# Fitting a minibinder to a bacterial PH domain-containing protein

This site asks a binder to do two kinds of chemistry at once. An extended stretch of the target offers proline rings and exposed backbone groups, while a neighbouring patch sets hydrophobic side chains among charged ones. A binder has to cover the greasy surfaces without leaving polar groups short of partners.

The target is a PH domain-containing protein from Paenisporosarcina, possibly just one domain of it: MDNNQIPSAVNKDFLTKELGLIQHLNTTIFKKRDFFVLSPSVQNKSNGFDLREVSLNKYNRVAHNGYLLIRYKERFLIAKLANFRKKMMREELKATSTSKTSHWKFIVKETPTLHVVCQTDSDETYPLQEPSSNQLIKFFQ

The starting binder, our first lead, has 64 residues and three helices: MLTRKQQLIRELAALYLRFMFDGPTDEEAREIFRIARRVGDDPRKIMQQAFDLLLEIEQRRRRR

Predicted starting complex, target first:
Amino acid sequence: MDNNQIPSAVNKDFLTKELGLIQHLNTTIFKKRDFFVLSPSVQNKSNGFDLREVSLNKYNRVAHNGYLLIRYKERFLIAKLANFRKKMMREELKATSTSKTSHWKFIVKETPTLHVVCQTDSDETYPLQEPSSNQLIKFFQ
Amino acid sequence: MLTRKQQLIRELAALYLRFMFDGPTDEEAREIFRIARRVGDDPRKIMQQAFDLLLEIEQRRRRR
């Protein structure tokens, strides 16, 4: 009896098996041709996630077609990585960090529509698009 | 003939389509939130239909 119906948004199988992306080492970076997909998973009750500076240092705007693809519970939220980085990942928005774990902290909010807010400046927001799984399959073909 | 709600949903979809390429300004983000509050319901289905247009545009851009 099959007891697992939870869609692949909860784990990375959808990204690798359906979208054909290849995970870079043990990171949240997934690649296919020139696609660079940064894909944090948000399954906790606080709806929080982090994006690390070292991950962004691997992104090359000239060579890559980059996306932020948030796996929010059973849903997918997407933005162009270059645009998200420009608005939401400025130096002054970094969380205070003591070591080489420099990062930005975000929270997913659902009202009035799906968006993220920066934890270090709640006035910084970014509305997100929510494609279906089938739309993502077509999008990354 | 579109109802007022349907007009708001189309306007919201157009904003989402536009900022996917250029990113939202602070004014556009506020406008998206204002429209979404007035719609009241989750416009998810309509927004996903607008994403189909984004797919076509993005796929064209990738070809050249």
């Amino acid at each position: 009896m099959d007891n697992n119906q939870i869609p692949s948004a909860v784990n990375k199988d959808f990204l690798t098996k359906e979208l054909g992306l290849i995970q870079h080492l043990n990171t949240t970076i997934f690649k296919k041709r020139d696609f660079f997909v940064l894909s944090p998973s948000v399954q906790n009750k606080s709806n929080g996630f982090d994006l690390r500076e070292v991950s962004l240092n691997k992104y090359n705007r000239v060579a890559h077609n980059g996306y932020l693809l948030i796996r929010y519970k059973e849903r997918f939220l997407i933005a162009k990585l270059a645009n998200f980085r420009k608005k939401m990942m400025r130096e002054e928005l970094k969380a205070t960090s003591t070591s080489k774990t420099s990062h930005w902290k975000f929270i997913v909010k659902e009202t009035p529509t799906l968006h993220v807010v920066c934890q270090t400046d709640s006035d910084e927001t970014y509305p997100l698009q929510e494609p279906s799984s089938n739309q993502l399959i077509k999008f990354f073909q | 003939m579109l109802t007022r709600k349907q007009q708001l949903i189309r306007e919201l979809a157009a904003l989402y389509l536009r900022f996917m390429f250029d990113g939202p300004t602070d004014e556009e983000a506020r406008e998206i939130f204002r429209i979404a509050r007035r719609v009241g319901d989750d416009p998810r289905k309509i927004m996903q239909q607008a994403f189909d247009l984004l797919l076509e545009i993005e796929q064209r851009r990738r070809r050249r």

Every structure and every effect on binding described here comes from computation, not experiment.

## 1. Positions 22, 44 and 55

Computed for D to M at position 22, R to F at 44 and L to Q at 55: much weaker binding than the current lead.

In the lead, binder R44 forms a salt bridge with target E130, and binder L55 rests against target Q135, K138 and F139. Removing both a charge pair and hydrophobic packing could be costly, but the mutant has no reliable pose to confirm this.

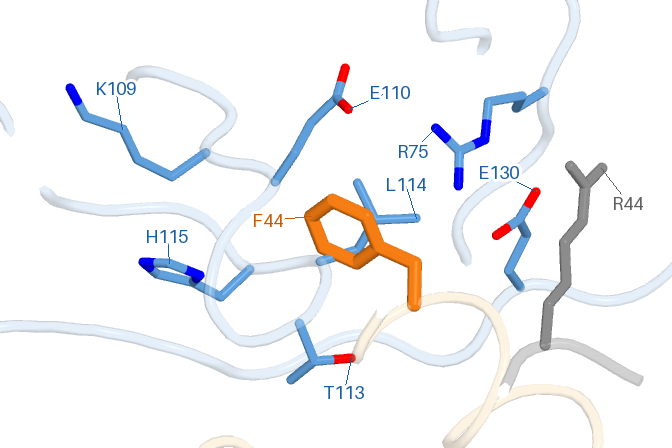
R to F at position 44, overlaid on the earlier design's pose near target R75 and E130, with the old side chain gray, the new one orange and target residues blue. Here and below, any dashes link polar atoms that lie close in one sampled model; the text goes by what most predictions agree on, which may be fewer bonds.

## 2. Positions 33 and 55

All told, the mutant with F to D at position 33 and L to F at 55 is predicted to bind far more weakly.

Binder F33 normally lies against target P112, T113, H115, T125 and P127. Aspartate would bring charge into this snug spot, and a ring at 55 might crowd its neighbours. With the pose uncertain, both explanations are guesses.

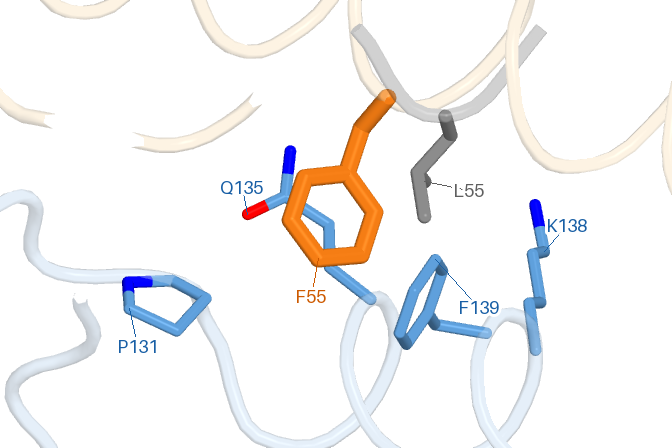
L to F at position 55, beside target P131, Q135, K138 and F139.

## 3. Positions 20 and 33

With M to V at position 20 and F to Q at 33, the binder is expected to underperform the current lead.

Binder Q33 reaches only target P112 and H115, and position 20 loses its backbone hydrogen bond to target N83. Glutamine may be too polar for this surface, though either mutation could be responsible.

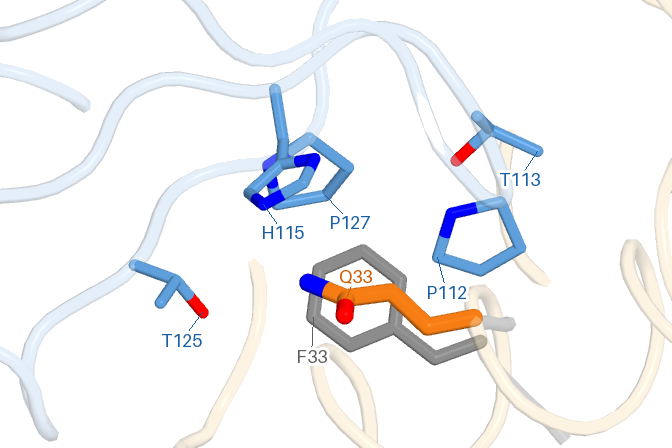
F to Q at position 33, with target P112, T113, H115, T125 and P127.

## 4. Positions 16 and 61

As for Y to L at position 16 and R to K at 61, predicted binding is essentially unaffected.

Binder Y16 hydrogen-bonds to target T113 and lies along P127 to Q129, whereas leucine touches only Q129. Binder K61 no longer sits close to the like-charged target K80. Either these contacts matter little or their effects cancel, and the lead stays.

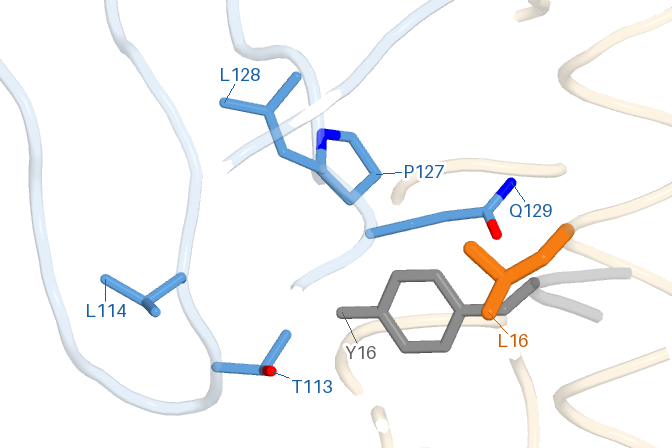
Y to L at position 16, near target T113, P127, L128 and Q129.

## 5. Positions 48 and 55

At a glance, Q to R at position 48 with L to I at 55 seems binding-neutral in the model.

Binder R48 keeps glutamine's hydrogen bond to the backbone of target E130 and adds a salt bridge to that residue. Binder I55 has the same partners as leucine. Exposed salt bridges often earn little because water already satisfies both charges, which may apply here. Neither mutation is kept.

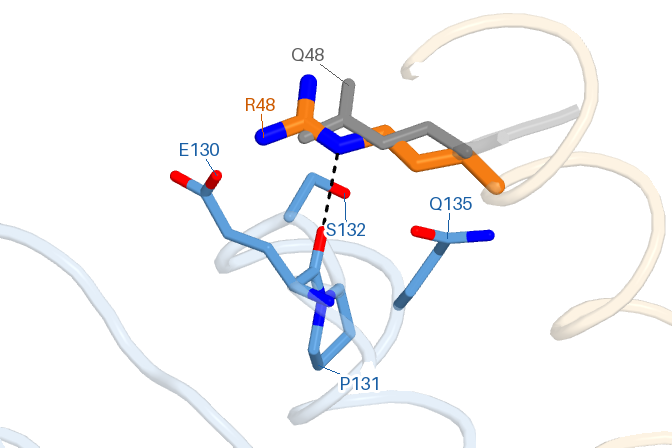
Q to R at position 48, with target E130, S132 and Q135.

## 6. Positions 22, 44 and 51

The computed result for D to E at position 22, R to P at 44 and F to I at 51 is much weaker binding.

The lead's F51 nestles among target I78, Q129, P131, Q135 and F139, a space that shorter, branched isoleucine may fill poorly. Proline also cannot replace the binder's salt bridge to target E130. No dependable pose emerges to separate these possibilities.

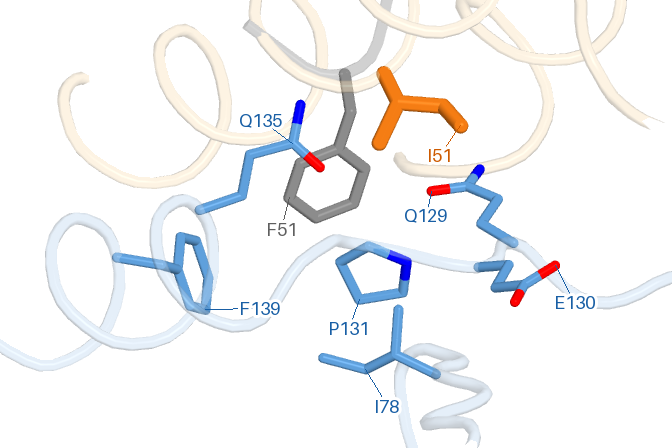
F to I at position 51, among target I78, Q129, P131, Q135 and F139.

## 7. Positions 47 and 55

Overall, the mutant with M to N at position 47 and L to I at 55 is predicted to bind more strongly.

Binder M47 has no lasting target contact, but asparagine hydrogen-bonds to the backbone of target L128 and E130. A small amide suits exposed backbone because it can both donate and accept. Binder I55 keeps its partners and also appears in the neutral mutant 5, so N47 is the likelier contributor. Both enter the current lead.

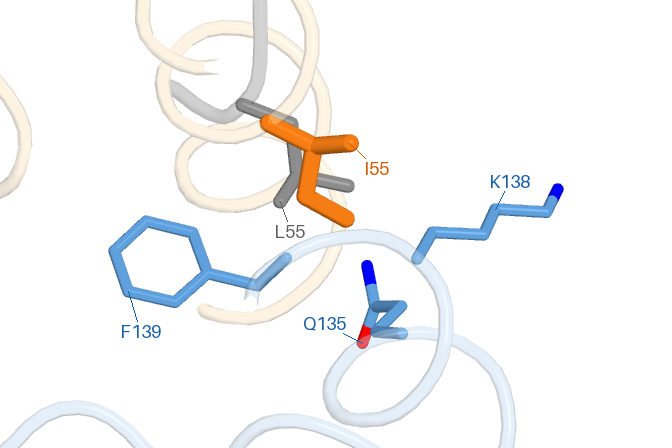
L to I at position 55, against target Q135, K138 and F139.

## 8. Positions 22 and 43

Carrying D to E at position 22 and P to V at 43, the binder is expected to outbind the current lead.

Before and after, binder position 22 only grazes target N83, and 43 only grazes target T113. The contacts do not explain the gain. Both mutations are carried forward.

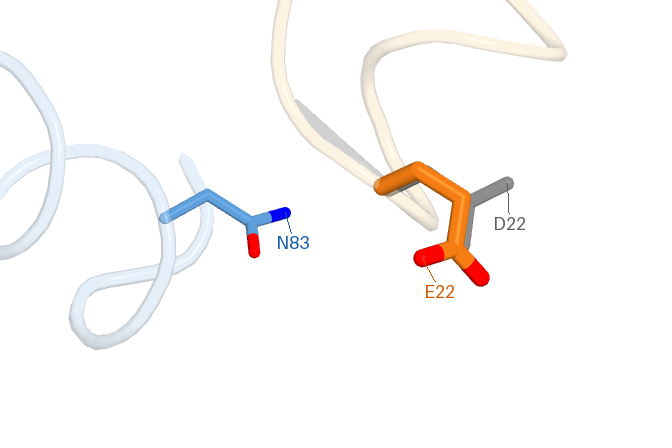
D to E at position 22, near target N83.

## 9. Positions 20, 23 and 24

With M to L at position 20, G to H at 23 and P to L at 24, modelled binding suffers.

Binder L20 gains contacts with target A79 and N83, and binder H23 reaches target K86. However, binder L24 gives up proline's packing against target Y126 and P127. Glycine and proline often shape turns, so replacing both may unsettle this binder loop.

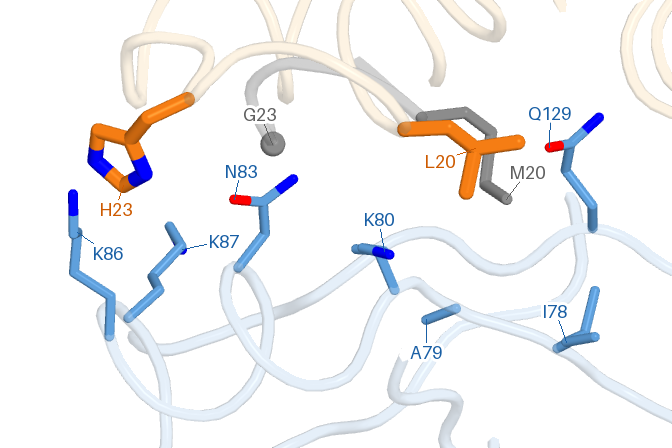
M to L at position 20 and G to H at 23, with target A79, N83, K86 and Q129.

## 10. Positions 22, 33 and 51

Together, E to T at position 22, F to M at 33 and F to A at 51 seem to hurt predicted binding.

Binder T22 stays marginal, and binder M33 keeps all of the ring's partners except target T125. Binder A51, however, touches only target P131. The space it leaves empty is the most plausible cause.

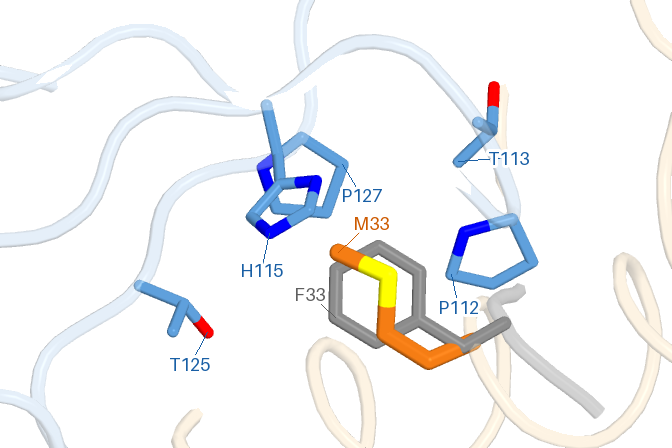
F to M at position 33, with target P112, T113, H115, T125 and P127.

## 11. Positions 21, 51 and 55

For F to R at position 21, F to K at 51 and I to V at 55, the calculation gives far weaker binding.

The lead's F21 only brushes target N83, but its F51 and I55 both pack against target F139. Lysine would bring charge to that hydrophobic patch, and valine would cover less of it. This remains inference, since the mutant cannot be placed with confidence.

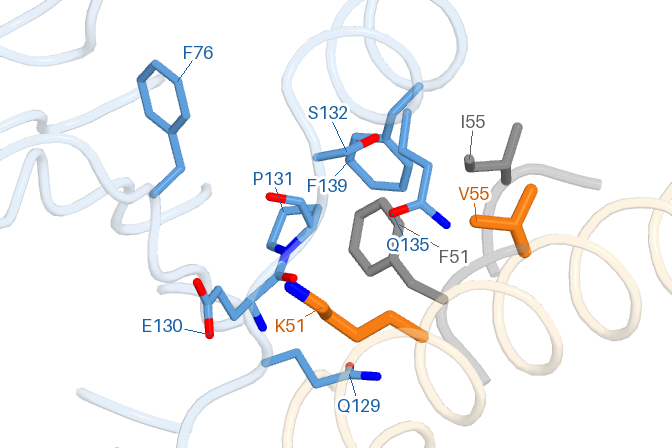
F to K at position 51 and I to V at 55, overlaid on the earlier design's pose near target P131, Q135 and F139.

## 12. Positions 21 and 33

On balance, the mutant with F to Y at position 21 and F to L at 33 is predicted to bind no differently, so the lead stays.

Binder Y21 remains peripheral. Binder L33 keeps only target P112 and H115, just as glutamine does in mutant 3. The differing outcomes hint that hydrophobic character matters more here than breadth of contact, although the accompanying mutations differ too.

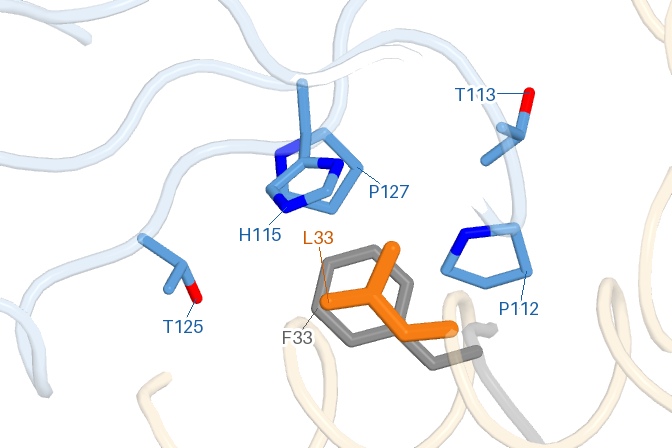
F to L at position 33, with target P112, T113, H115, T125 and P127.

## 13. Positions 16 and 54

With Y to K at position 16 and L to M at 54 in place, the binder is modelled to fall far behind the current lead.

Binder position 54 makes little contact either way. Binder K16 replaces a lightly touching tyrosine and hydrogen-bonds to the backbone of target L128. Meanwhile, binder N47 loses its bonds to the backbone of target L128 and E130, and binder Q48 loses its bond to E130. Lysine may be disrupting a more valuable network than it creates.

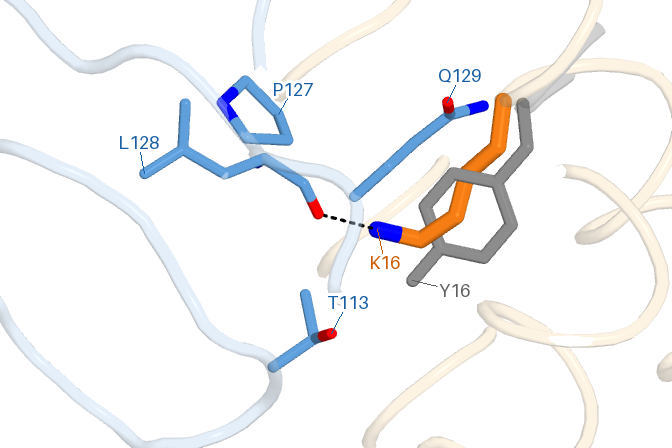
Y to K at position 16, near target T113, P127, L128 and Q129.

## 14. Positions 24 and 37

In the case of P to W at position 24 and R to M at 37, predicted binding declines.

Binder W24 keeps proline's packing on target Y126 and P127 and adds a hydrogen bond to the P127 backbone, while binder M37 still touches target P112. But binder F19 loses target P127, and binder F33 loses target T125. The bulky ring may displace its neighbours.

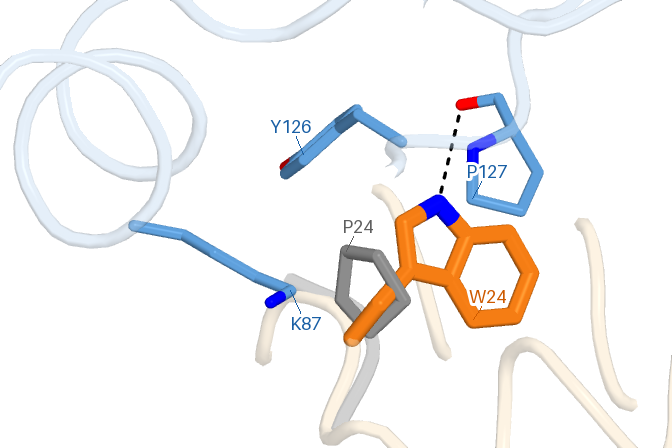
P to W at position 24, with target K87, Y126 and P127.

## 15. Positions 55 and 58

The pairing of I to Q at position 55 with E to S at 58 looks harmful to computed binding.

Binder Q55 hydrogen-bonds to the backbone of target K138 but loses target Q135. Binder S58 loses glutamate's packing on target F35 and F139 and its bond to N65, probably because it is too short. Binder R62 also loses its bonds to the target's backbone, suggesting that this end of the helix loosens.

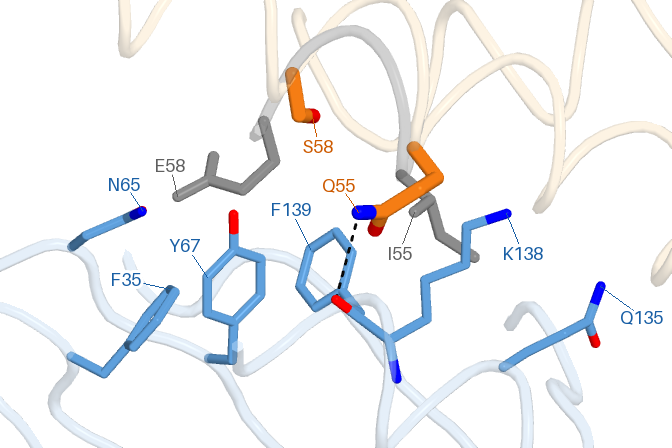
I to Q at position 55 and E to S at 58, with target F35, N65, Q135, K138 and F139.

## 16. Positions 29 and 48

Computed for A to L at position 29 and Q to V at 48: weaker binding.

Binder V48 has no side-chain donor, so the hydrogen bond to the backbone of target E130 disappears. Binder L29 adds contact with target K87, but binder P24 and F33 both lose target P127. Crowding and the missing bond could each contribute.

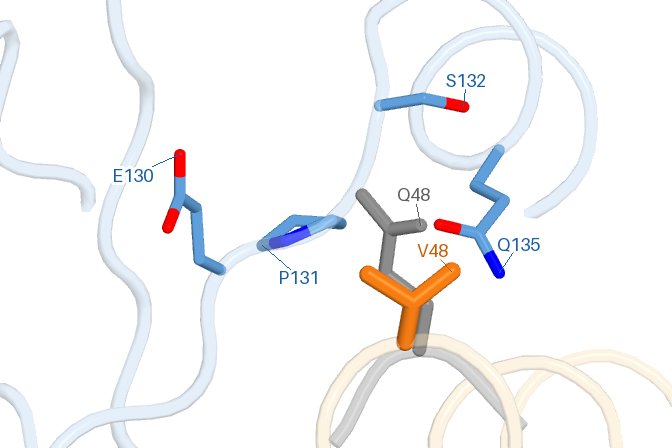
Q to V at position 48, with target E130, P131, S132 and Q135.

## 17. Positions 19, 33 and 54

All told, the mutant with F to N at position 19, F to Y at 33 and L to I at 54 is predicted to bind much more strongly.

Binder N19 still packs on target P127 and now hydrogen-bonds to its backbone. Binder Y33 keeps all of phenylalanine's partners and adds a hydrogen bond to target T125. Binder I54 settles against target Q129, which leucine only skims. Adding polar bonds without sacrificing packing plausibly explains the gain, though no single mutation can take the credit. All three join the current lead.

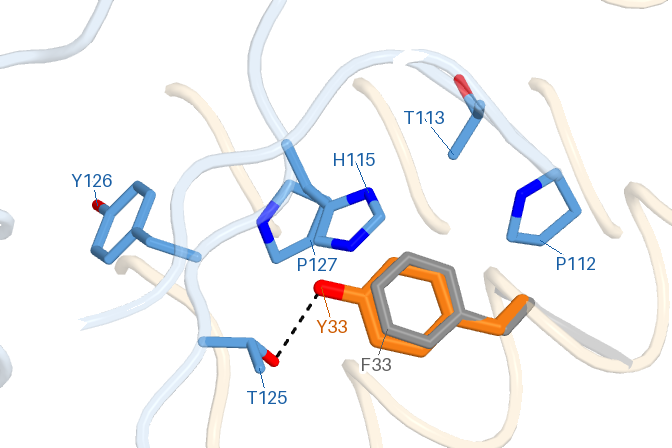
F to Y at position 33, with target P112, T113, H115, T125 and P127.

## 18. Positions 10, 38 and 51

Given R to A at position 10, R to E at 38 and F to M at 51, the binder is expected to roughly match the current lead, which stays.

Binder positions 10 and 38 make no sustained target contact before or after. Binder M51 reaches the same target residues as phenylalanine, suggesting that a long, flexible hydrophobic chain can stand in for the ring.

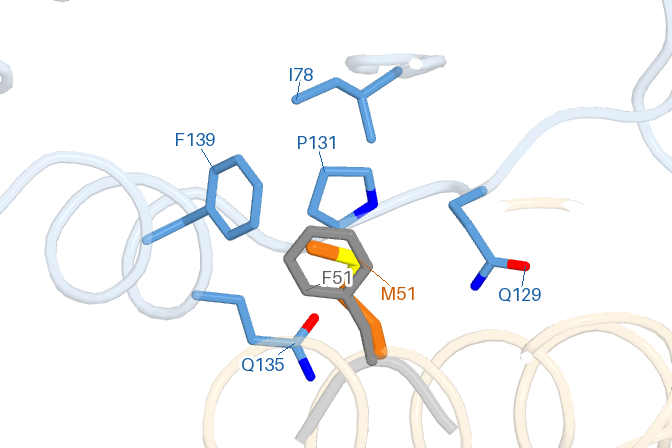
F to M at position 51, among target I78, Q129, P131, Q135 and F139.

## The final design

The best design overall is mutant 17, which also carries the mutations from mutants 7 and 8. It has a confidently modelled interface and is predicted to bind far better than the starting binder.

Its sequence is: MLTRKQQLIRELAALYLRNMFEGPTDEEAREIYRIARRVGDDVRKINQQAFDLIIEIEQRRRRR

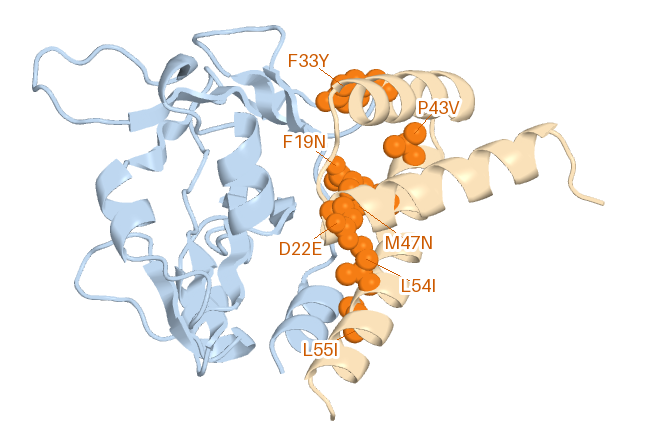
The final complex, with the target pale blue, the binder pale orange and side chains that differ from the start as orange spheres.

## What this target wants

The predictions favor two hydrophobic anchors. Binder position 33 covers the target surface around P112, H115 and P127, with tyrosine in the best design and leucine tolerated. Binder position 51 needs a large nonpolar side chain, phenylalanine or methionine, near target I78, P131 and F139, supported by leucine or isoleucine at 55.

Between the anchors, the predictions favor hydrogen bonds to the backbone of target P127, L128 and E130, supplied by binder N19, N47 and Q48, with arginine also acceptable at 48. Binder P24, A29, R44 and E58 are worth keeping, since every mutant replacing one has weaker predicted binding.

Avoid charge at either anchor, a smaller or branched side chain at binder position 51, glutamine at 33 or 55, lysine at 16, and extra bulk at 24 or 29. Because every mutant combines several mutations, these preferences are inferences from the overall pattern.